# A nanobody on the helices of prefoldin subunit 1

The nanobody covers a helical surface of prefoldin subunit 1 from Entelegynae, where lysines and glutamates lie among nonpolar side chains.

Target: MCEPFFLRTKPEREAFQELQAKVLDTTQKLKLADIQIDSLSKTIQHAQLTQQELKSFPADSNMYNGVGRMFLLTPQGKIISMLSEKIQTSQDKIKELETSKSYLERGMKESEANLRELVESKRKD

Starting binder: QVQLVESGGGLVQVGGSLRLSCVVSGSDIIGALMGWYRQAPGKRREMVADIIGSSLTFYAGSVKGRFTISRDNAKKTSYLQMNNVKPEDTGVYYCRLLTNPSYWGQGTQVTVSS

In silico complex, binder last:
């Protein structure tokens, strides 16, 4: 990240460095958001597969749900409902993160445009 | 019209704790990035903490381990819990709502005394 040589004053150098740092910081936040979205997507996939497997059992089957260090017999329908809630919650979190990414991406594009304008205006001077 | 109102600032002794709140009106905060910034006299405004989504958090190195950002979307509120405060934490703390456009609060003064 090289500072252009025509940014000669301390305020100009600080403004350029500030914009660069903002772009890099936003890029890191976008990457971490993507990692969390991927993790949530895998959670959804695993829950959906578990529901598919459970639906292949007879409806009166008793099933175990791990609660702390104990396993409890849980009706099949309740386990399926619990998994549906987990899927919905995870989908809602993904949607929120995607909206956050949209705001970050627009803010980054504005910062990059401001950086280009600063460089262009000072270069022509 | 979107407004951000900070509260909870004031005088706190070194090593003490203080909780800042930022209430948003006039907008939904779901999906918005919320953050806290601070500015000491003669210094640039600096990021203190950001929260993205429900729990993805980021901190300035100078506050990591001492400050905690959180949010409550139902109350349209962001919180900054400040623990083990230091004299260098003195400044005006601003809440930010990063949408398009971004919004800032008017700030709340935090003064750390020895």
């Amino acid at each position: 990240m090289c500072e252009p040589f025509f940014l000669r004053t301390k305020p100009e150098r600080e403004a350029f460095q500030e914009l660069q740092a903002k772009v890099l910081d936003t890029t890191q936040k976008l990457k971490l958001a993507d990692i969390q979205i991927d993790s949530l997507s895998k959670t959804i996939q695993h829950a959906q597969l578990t529901q598919q497997e459970l639906k292949s059992f007879p409806a009166d089957s008793n099933m175990y749900n791990g609660v702390g260090r104990m396993f409890l017999l849980t009706p099949q329908g309740k386990i399926i409902s619990m998994l549906s809630e987990k899927i919905q919650t995870s989908q809602d979190k993904i949607k929120e993160l995607e909206t956050s990414k949209s705001y970050l991406e627009r803010g980054m594009k504005e910062s990059e445009a401001n950086l280009r304008e600063l460089v262009e205006s000072k270069r022509k001077d | 019209q979107v407004q951000l109102v900070e509260s909870g600032g004031g005088l706190v002794q070194v090593g003490g704790s203080l909780r800042l709140s930022c209430v948003v009106s006039g907008s939904d905060i779901i999906g918005a990035l919320m953050g806290w910034y601070r500015q000491a006299p003669g210094k640039r405004r600096e990021m203190v903490a950001d929260i993205i989504g429900s729990s993805l958090t980021f901190y300035a190195g100078s506050v990591k381990g001492r400050f905690t950002i959180s949010r409550d979307n139902a109350k349209k509120t962001s919180y900054l819990q400040m623990n083990n405060v230091k004299p260098e934490d003195t400044g005006v703390y601003y809440c930010r709502l990063l949408t398009n456009p971004s919004y800032w609060g008017q700030g709340t003064q935090v003064t750390v005394s020895s």

All structures here are computed, and every outcome is a prediction drawn from a modeled interface rather than a measurement. Numbering is sequential along each chain, not by an antibody scheme, and residues belong to the binder unless marked as the target's. Each mutant is made from and compared with the template, the best design so far.

## L98F

L98 in CDR3 grazes target Y103 and L104. Predicted binding under L98F is severely impaired, and the template stays. The mutant has no reliable placement on the target, which such light contacts do not explain.

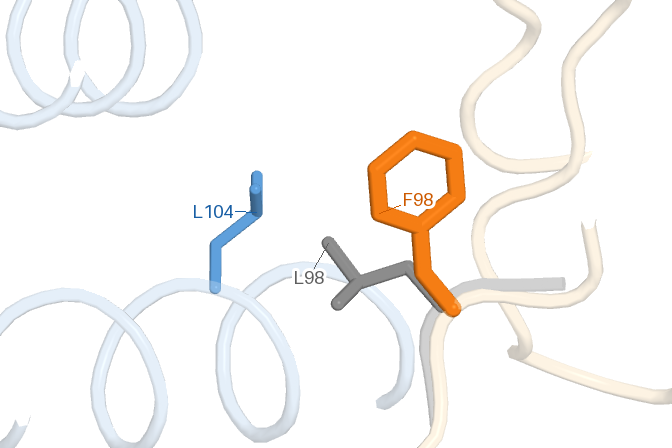
L98F beside target L104, with the old side chain gray, the new one orange and the target blue. Only one of the repeated predictions is pictured each time, with dashes for its possible hydrogen bonds; the description keeps to bonds found in a majority of the models.

## I30L/G31L/S54A

In CDR1, I30 rests on target E96, and the G31 backbone hydrogen-bonds to target E96 and S100. S54 in CDR2 brushes target K93 and E96. What I30L/G31L/S54A produces is much weaker predicted binding, and it is dropped. No dependable pose emerges, perhaps because a side chain at 31 obstructs the backbone's close approach.

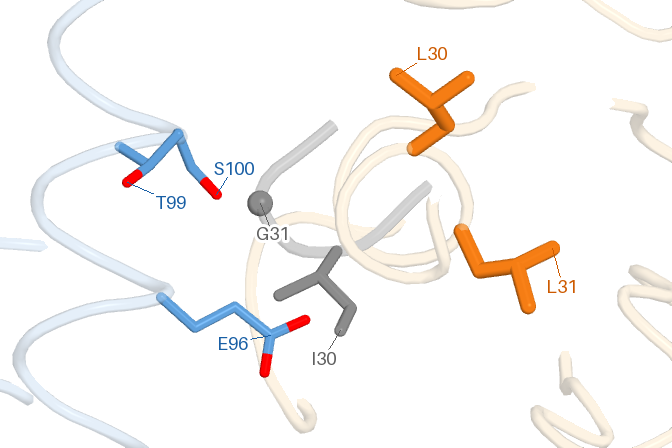
G31L and I30L laid onto the template's pose, near target E96, T99 and S100.

## D50Y

D50 in CDR2 lies against target K29 and forms a salt bridge with it. As I read the prediction, D50Y is a loss for binding, so D50 stays. The binder shifts pose, with Y50 hydrogen-bonding to target E53 and contacting target L54 and F57. Removing the charge pair probably loosens the original site.

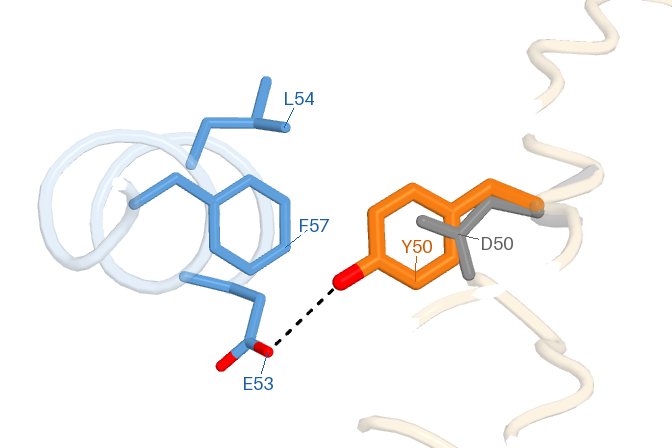
D50Y near target E53, L54 and F57, with the old binder laid onto the new pose.

## I30L/A32N/L56I

I30 contacts target E96, A32 skims target Y103, and L56 in CDR2 sits against target L32 and A33. Binding-wise, this mutant is predicted to be greatly impaired and is set aside. It cannot be placed with confidence. Isoleucine's branching may fit the nonpolar patch poorly, but any of the replacements could be responsible.

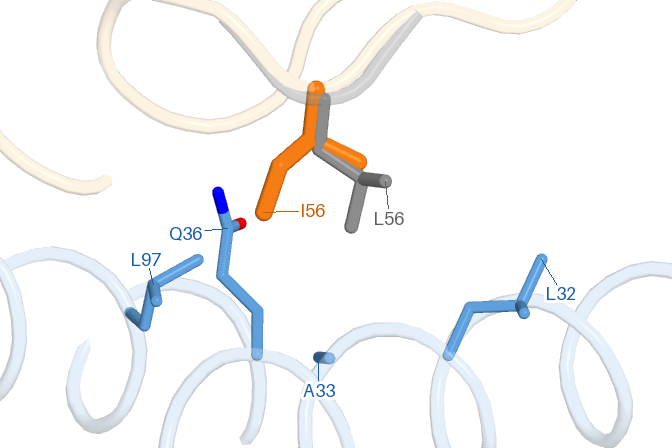
L56I laid onto the template's pose, near target L32, A33, Q36 and L97.

## I30R/I52V/S54A

I30 leans on target E96 and I52 in CDR2 on target K29, while S54 just reaches target K93 and E96. Once these replacements are made, the modeled interaction is strengthened, and this mutant becomes the template.

R30 keeps the contact with target E96 and adds a salt bridge. V52 lightly touches target L97, S100 and L104, and A54 remains peripheral. The G53 backbone gains a hydrogen bond to target S100, and L56 now meets target L97. The new charge pair and a closer CDR2 fit may both contribute.

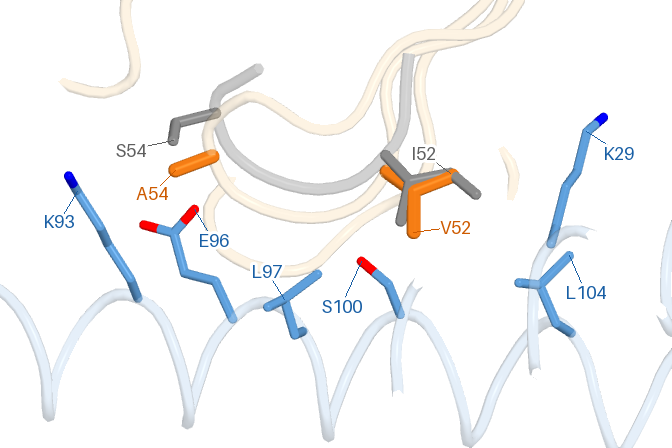
I52V and S54A among target K29, K93, E96, L97, S100 and L104.

## L98F/N100V

L98 grazes target Y103, and N100 in CDR3 rests on target R106. When introduced into this binder, L98F/N100V sharply impairs predicted binding and is not kept. F98 still only skims target Y103, while V100 makes faint contact with target R106 and E110. Looser packing may matter, though L98F alone is already damaging in the starting binder.

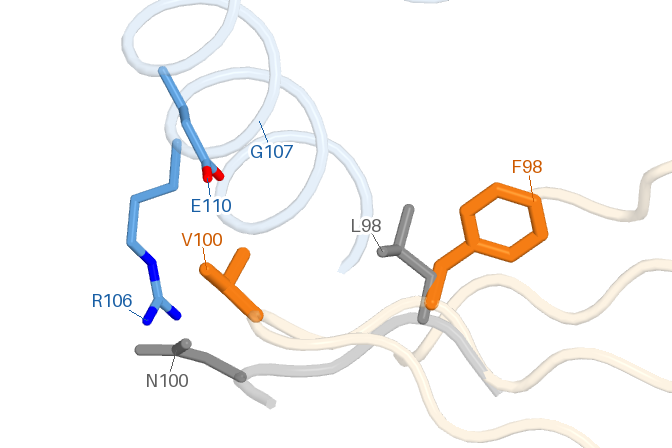
N100V and L98F with target R106, G107 and E110.

## R30I/G31L

R30 pairs with target E96, and the G31 backbone hydrogen-bonds to target S100. Computed binding under R30I/G31L is heavily impaired, leaving the template in place. No convincing pose remains. Losing the salt bridge and crowding the glycine position are both plausible causes.

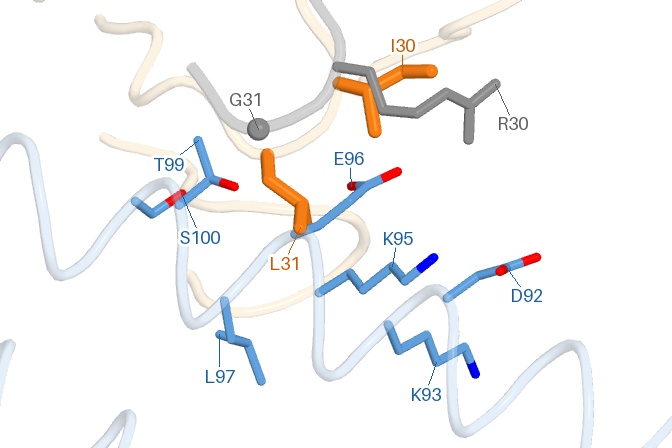
G31L and R30I laid onto the template's pose, near target residues including K93, E96 and S100.

## L33F/T99F

L33 in CDR1 sits against target L104, and T99 in CDR3 against target Y103. What L33F/T99F produces in the model is far weaker binding, so it is discarded. The binder finds no settled position, suggesting that one or both rings are too bulky.

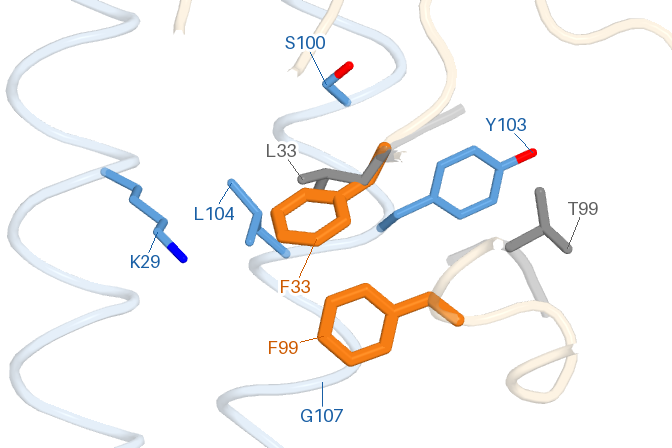
T99F and L33F laid onto the template's pose, near target K29, S100, Y103, L104 and G107.

## G53D/L98I

G53 in CDR2 bonds through its backbone to target S100, and L98 brushes target Y103. The way I see it, G53D/L98I is a large predicted loss for binding, and the template stands. The mutant's placement is uncertain. Aspartate may crowd the helix or strain the loop, although its effect cannot be separated from that of L98I.

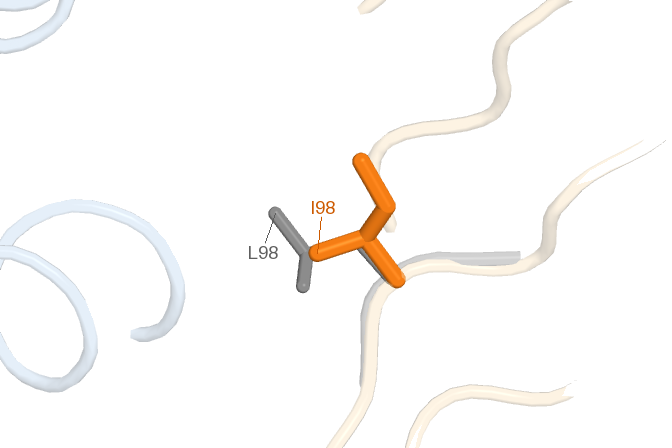
L98I laid onto the template's pose, with no target residue close enough to draw.

## G31R/L56D

The G31 backbone bonds to target S100, while L56 covers target L32, A33 and L97. In predicted binding, the G31R/L56D mutant is much poorer and is dropped. It has no trustworthy pose. Burying a carboxylate against nonpolar residues is probably costly, and arginine at 31 may lack room.

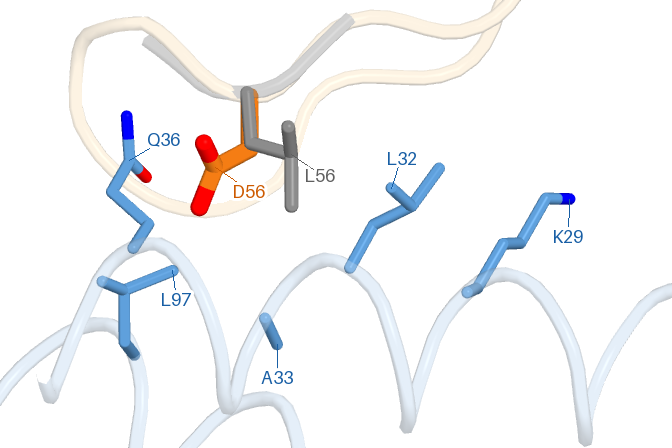
L56D laid onto the template's pose, near target K29, L32, A33, Q36 and L97.

## L33V/F58L

L33 contacts target L104, and F58 in CDR2 lies across target K29 and L32. Once L33V/F58L is made, the computed interaction is badly undermined, so neither replacement is retained. No well-defined complex results. Both side chains shrink, which may leave gaps in the nonpolar packing.

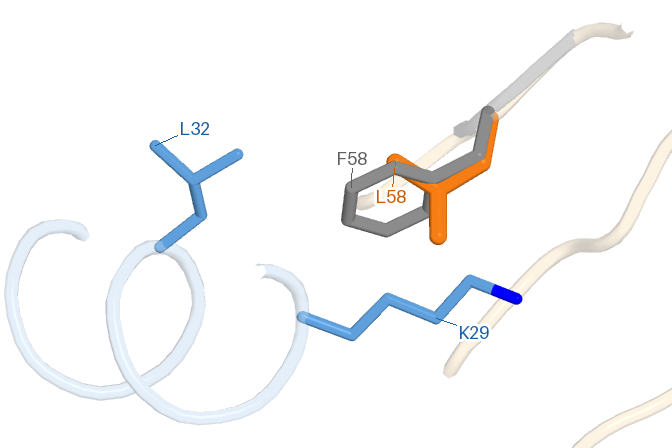
F58L laid onto the template's pose, beside target K29 and L32.

## R30N/A32T/T99M

R30 pairs with target E96, A32 skims target S100 and Y103, and T99 rests on target Y103. Introduced together, these replacements greatly impair predicted binding, and the template holds. The binder adopts another pose, with T32 and M99 against target H46 and N30 just reaching it. Losing the charge at 30 may help dislodge it.

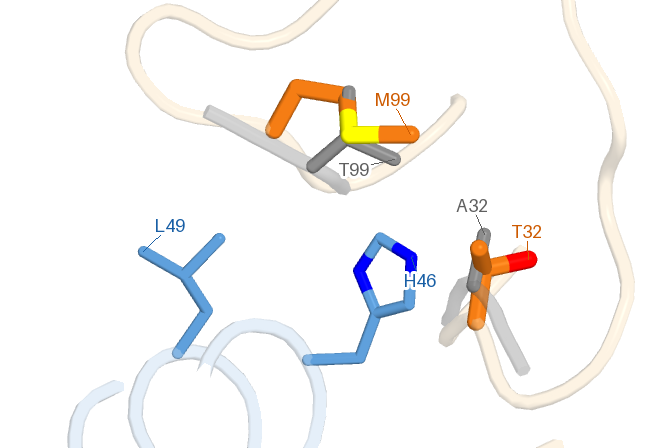
T99M and A32T near target H46 and L49, with the old binder laid onto the new pose.

## L33I

L33 rests against target L104. Predicted binding under L33I is improved, making this the new template. I33 contacts both target S100 and L104, and L98 settles onto target Y103, although R96 now lies near the like-charged target K22. Isoleucine has leucine's size but branches nearer the backbone, a shape that apparently suits this helix better.

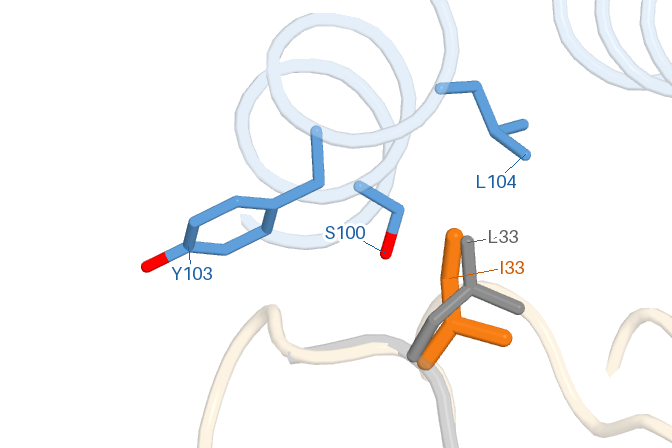
L33I beside target S100, Y103 and L104.

## D50E/L56I

D50 pairs with target K29, and L56 covers target L32, A33 and L97. What D50E/L56I produces is weaker modeled binding, and it is set aside.

E50 keeps the salt bridge but approaches target D25, and I56 trades target L97 for target Q36. S55 gains a hydrogen bond to that glutamine, and R96 is no longer near target K22. However, G53 loses its bond to target S100, and L98 its packing against target Y103. Repulsion between the acids and a shifted CDR2 may outweigh the gains.

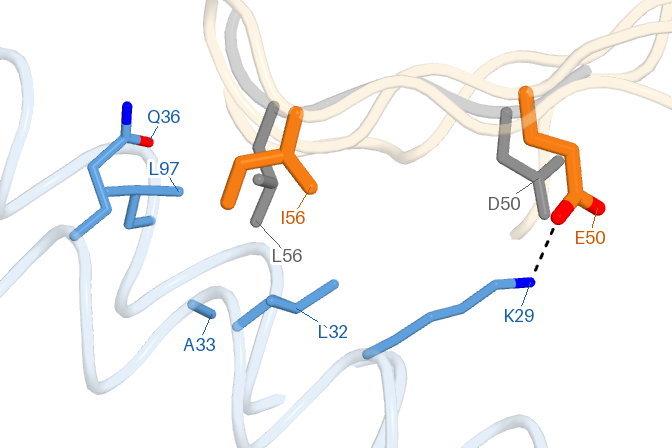
L56I and D50E with target K29, L32, A33, Q36 and L97.

## T99N

T99 lies against target Y103. I read T99N as roughly a non-event for predicted binding, so T99 stays. N99 meets the same ring, while L98 loses its packing there. Either small polar side chain seems adequate.

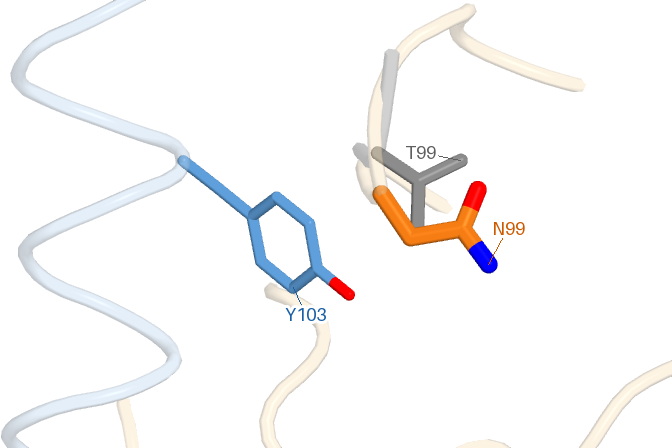
T99N beside target Y103.

## S55D/S102T

S55 in CDR2 just reaches target Q36, and S102 in CDR3 has no consistent target contact. Binding-wise, S55D/S102T is predicted to be improved and becomes the template. D55 hydrogen-bonds to target Q36 and forms a salt bridge with target K93. R96 no longer sits near target K22, and L98 loses its packing against target Y103. T102 still lacks a steady contact, so D55 is the likelier cause, though it is not tested alone.

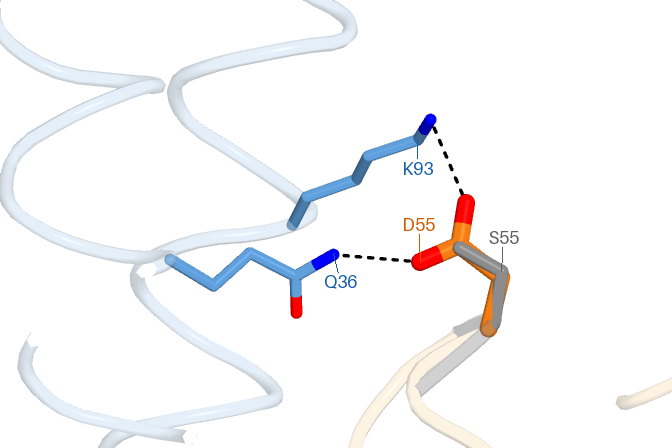
S55D with target Q36 and K93.

## The best design: I30R/L33I/I52V/S54A/S55D/S102T

This design is predicted to bind far better than the starting binder, with a confidently modeled interface.

Final binder: QVQLVESGGGLVQVGGSLRLSCVVSGSDIRGAIMGWYRQAPGKRREMVADIVGADLTFYAGSVKGRFTISRDNAKKTSYLQMNNVKPEDTGVYYCRLLTNPTYWGQGTQVTVSS

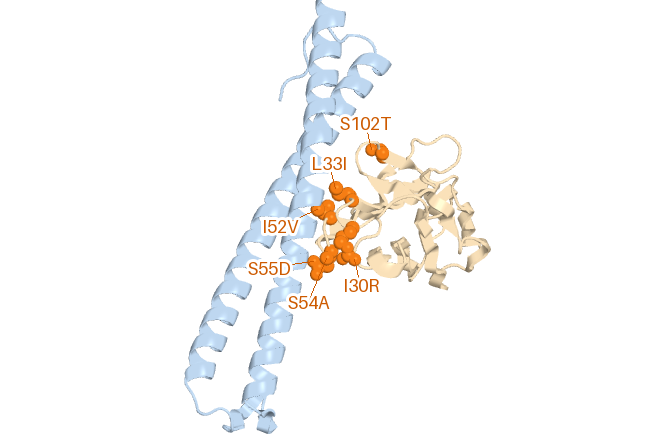
The final complex, with the target pale blue, the binder pale orange and side chains that differ from the start as orange spheres.

## What this target wants from a binder

The predictions favor complementary charges: aspartates at 50 and 55 for target K29 and K93, and framework R44 for target E14 and E18. Target E96 suits basic and polar partners. In the final model R30 lies against it, R71 supplies the salt bridge and N73 adds a hydrogen bond.

The favored packing places I33 against target S100 and L104, L56 against target L32 and A33, and aromatic F58 across target K29 and L32. Threonine or asparagine at 99 serves target Y103, and N100 meets target R106. Glycines at 31 and 53 appear to let the backbone reach target S100.

The predictions argue against tyrosine at 50 and phenylalanine at 98, each unfavorable alone. They also disfavor replacing those glycines, putting a charge at 56, shrinking 33 or 58, and adding rings at 33 or 99, though that evidence comes only from combined replacements.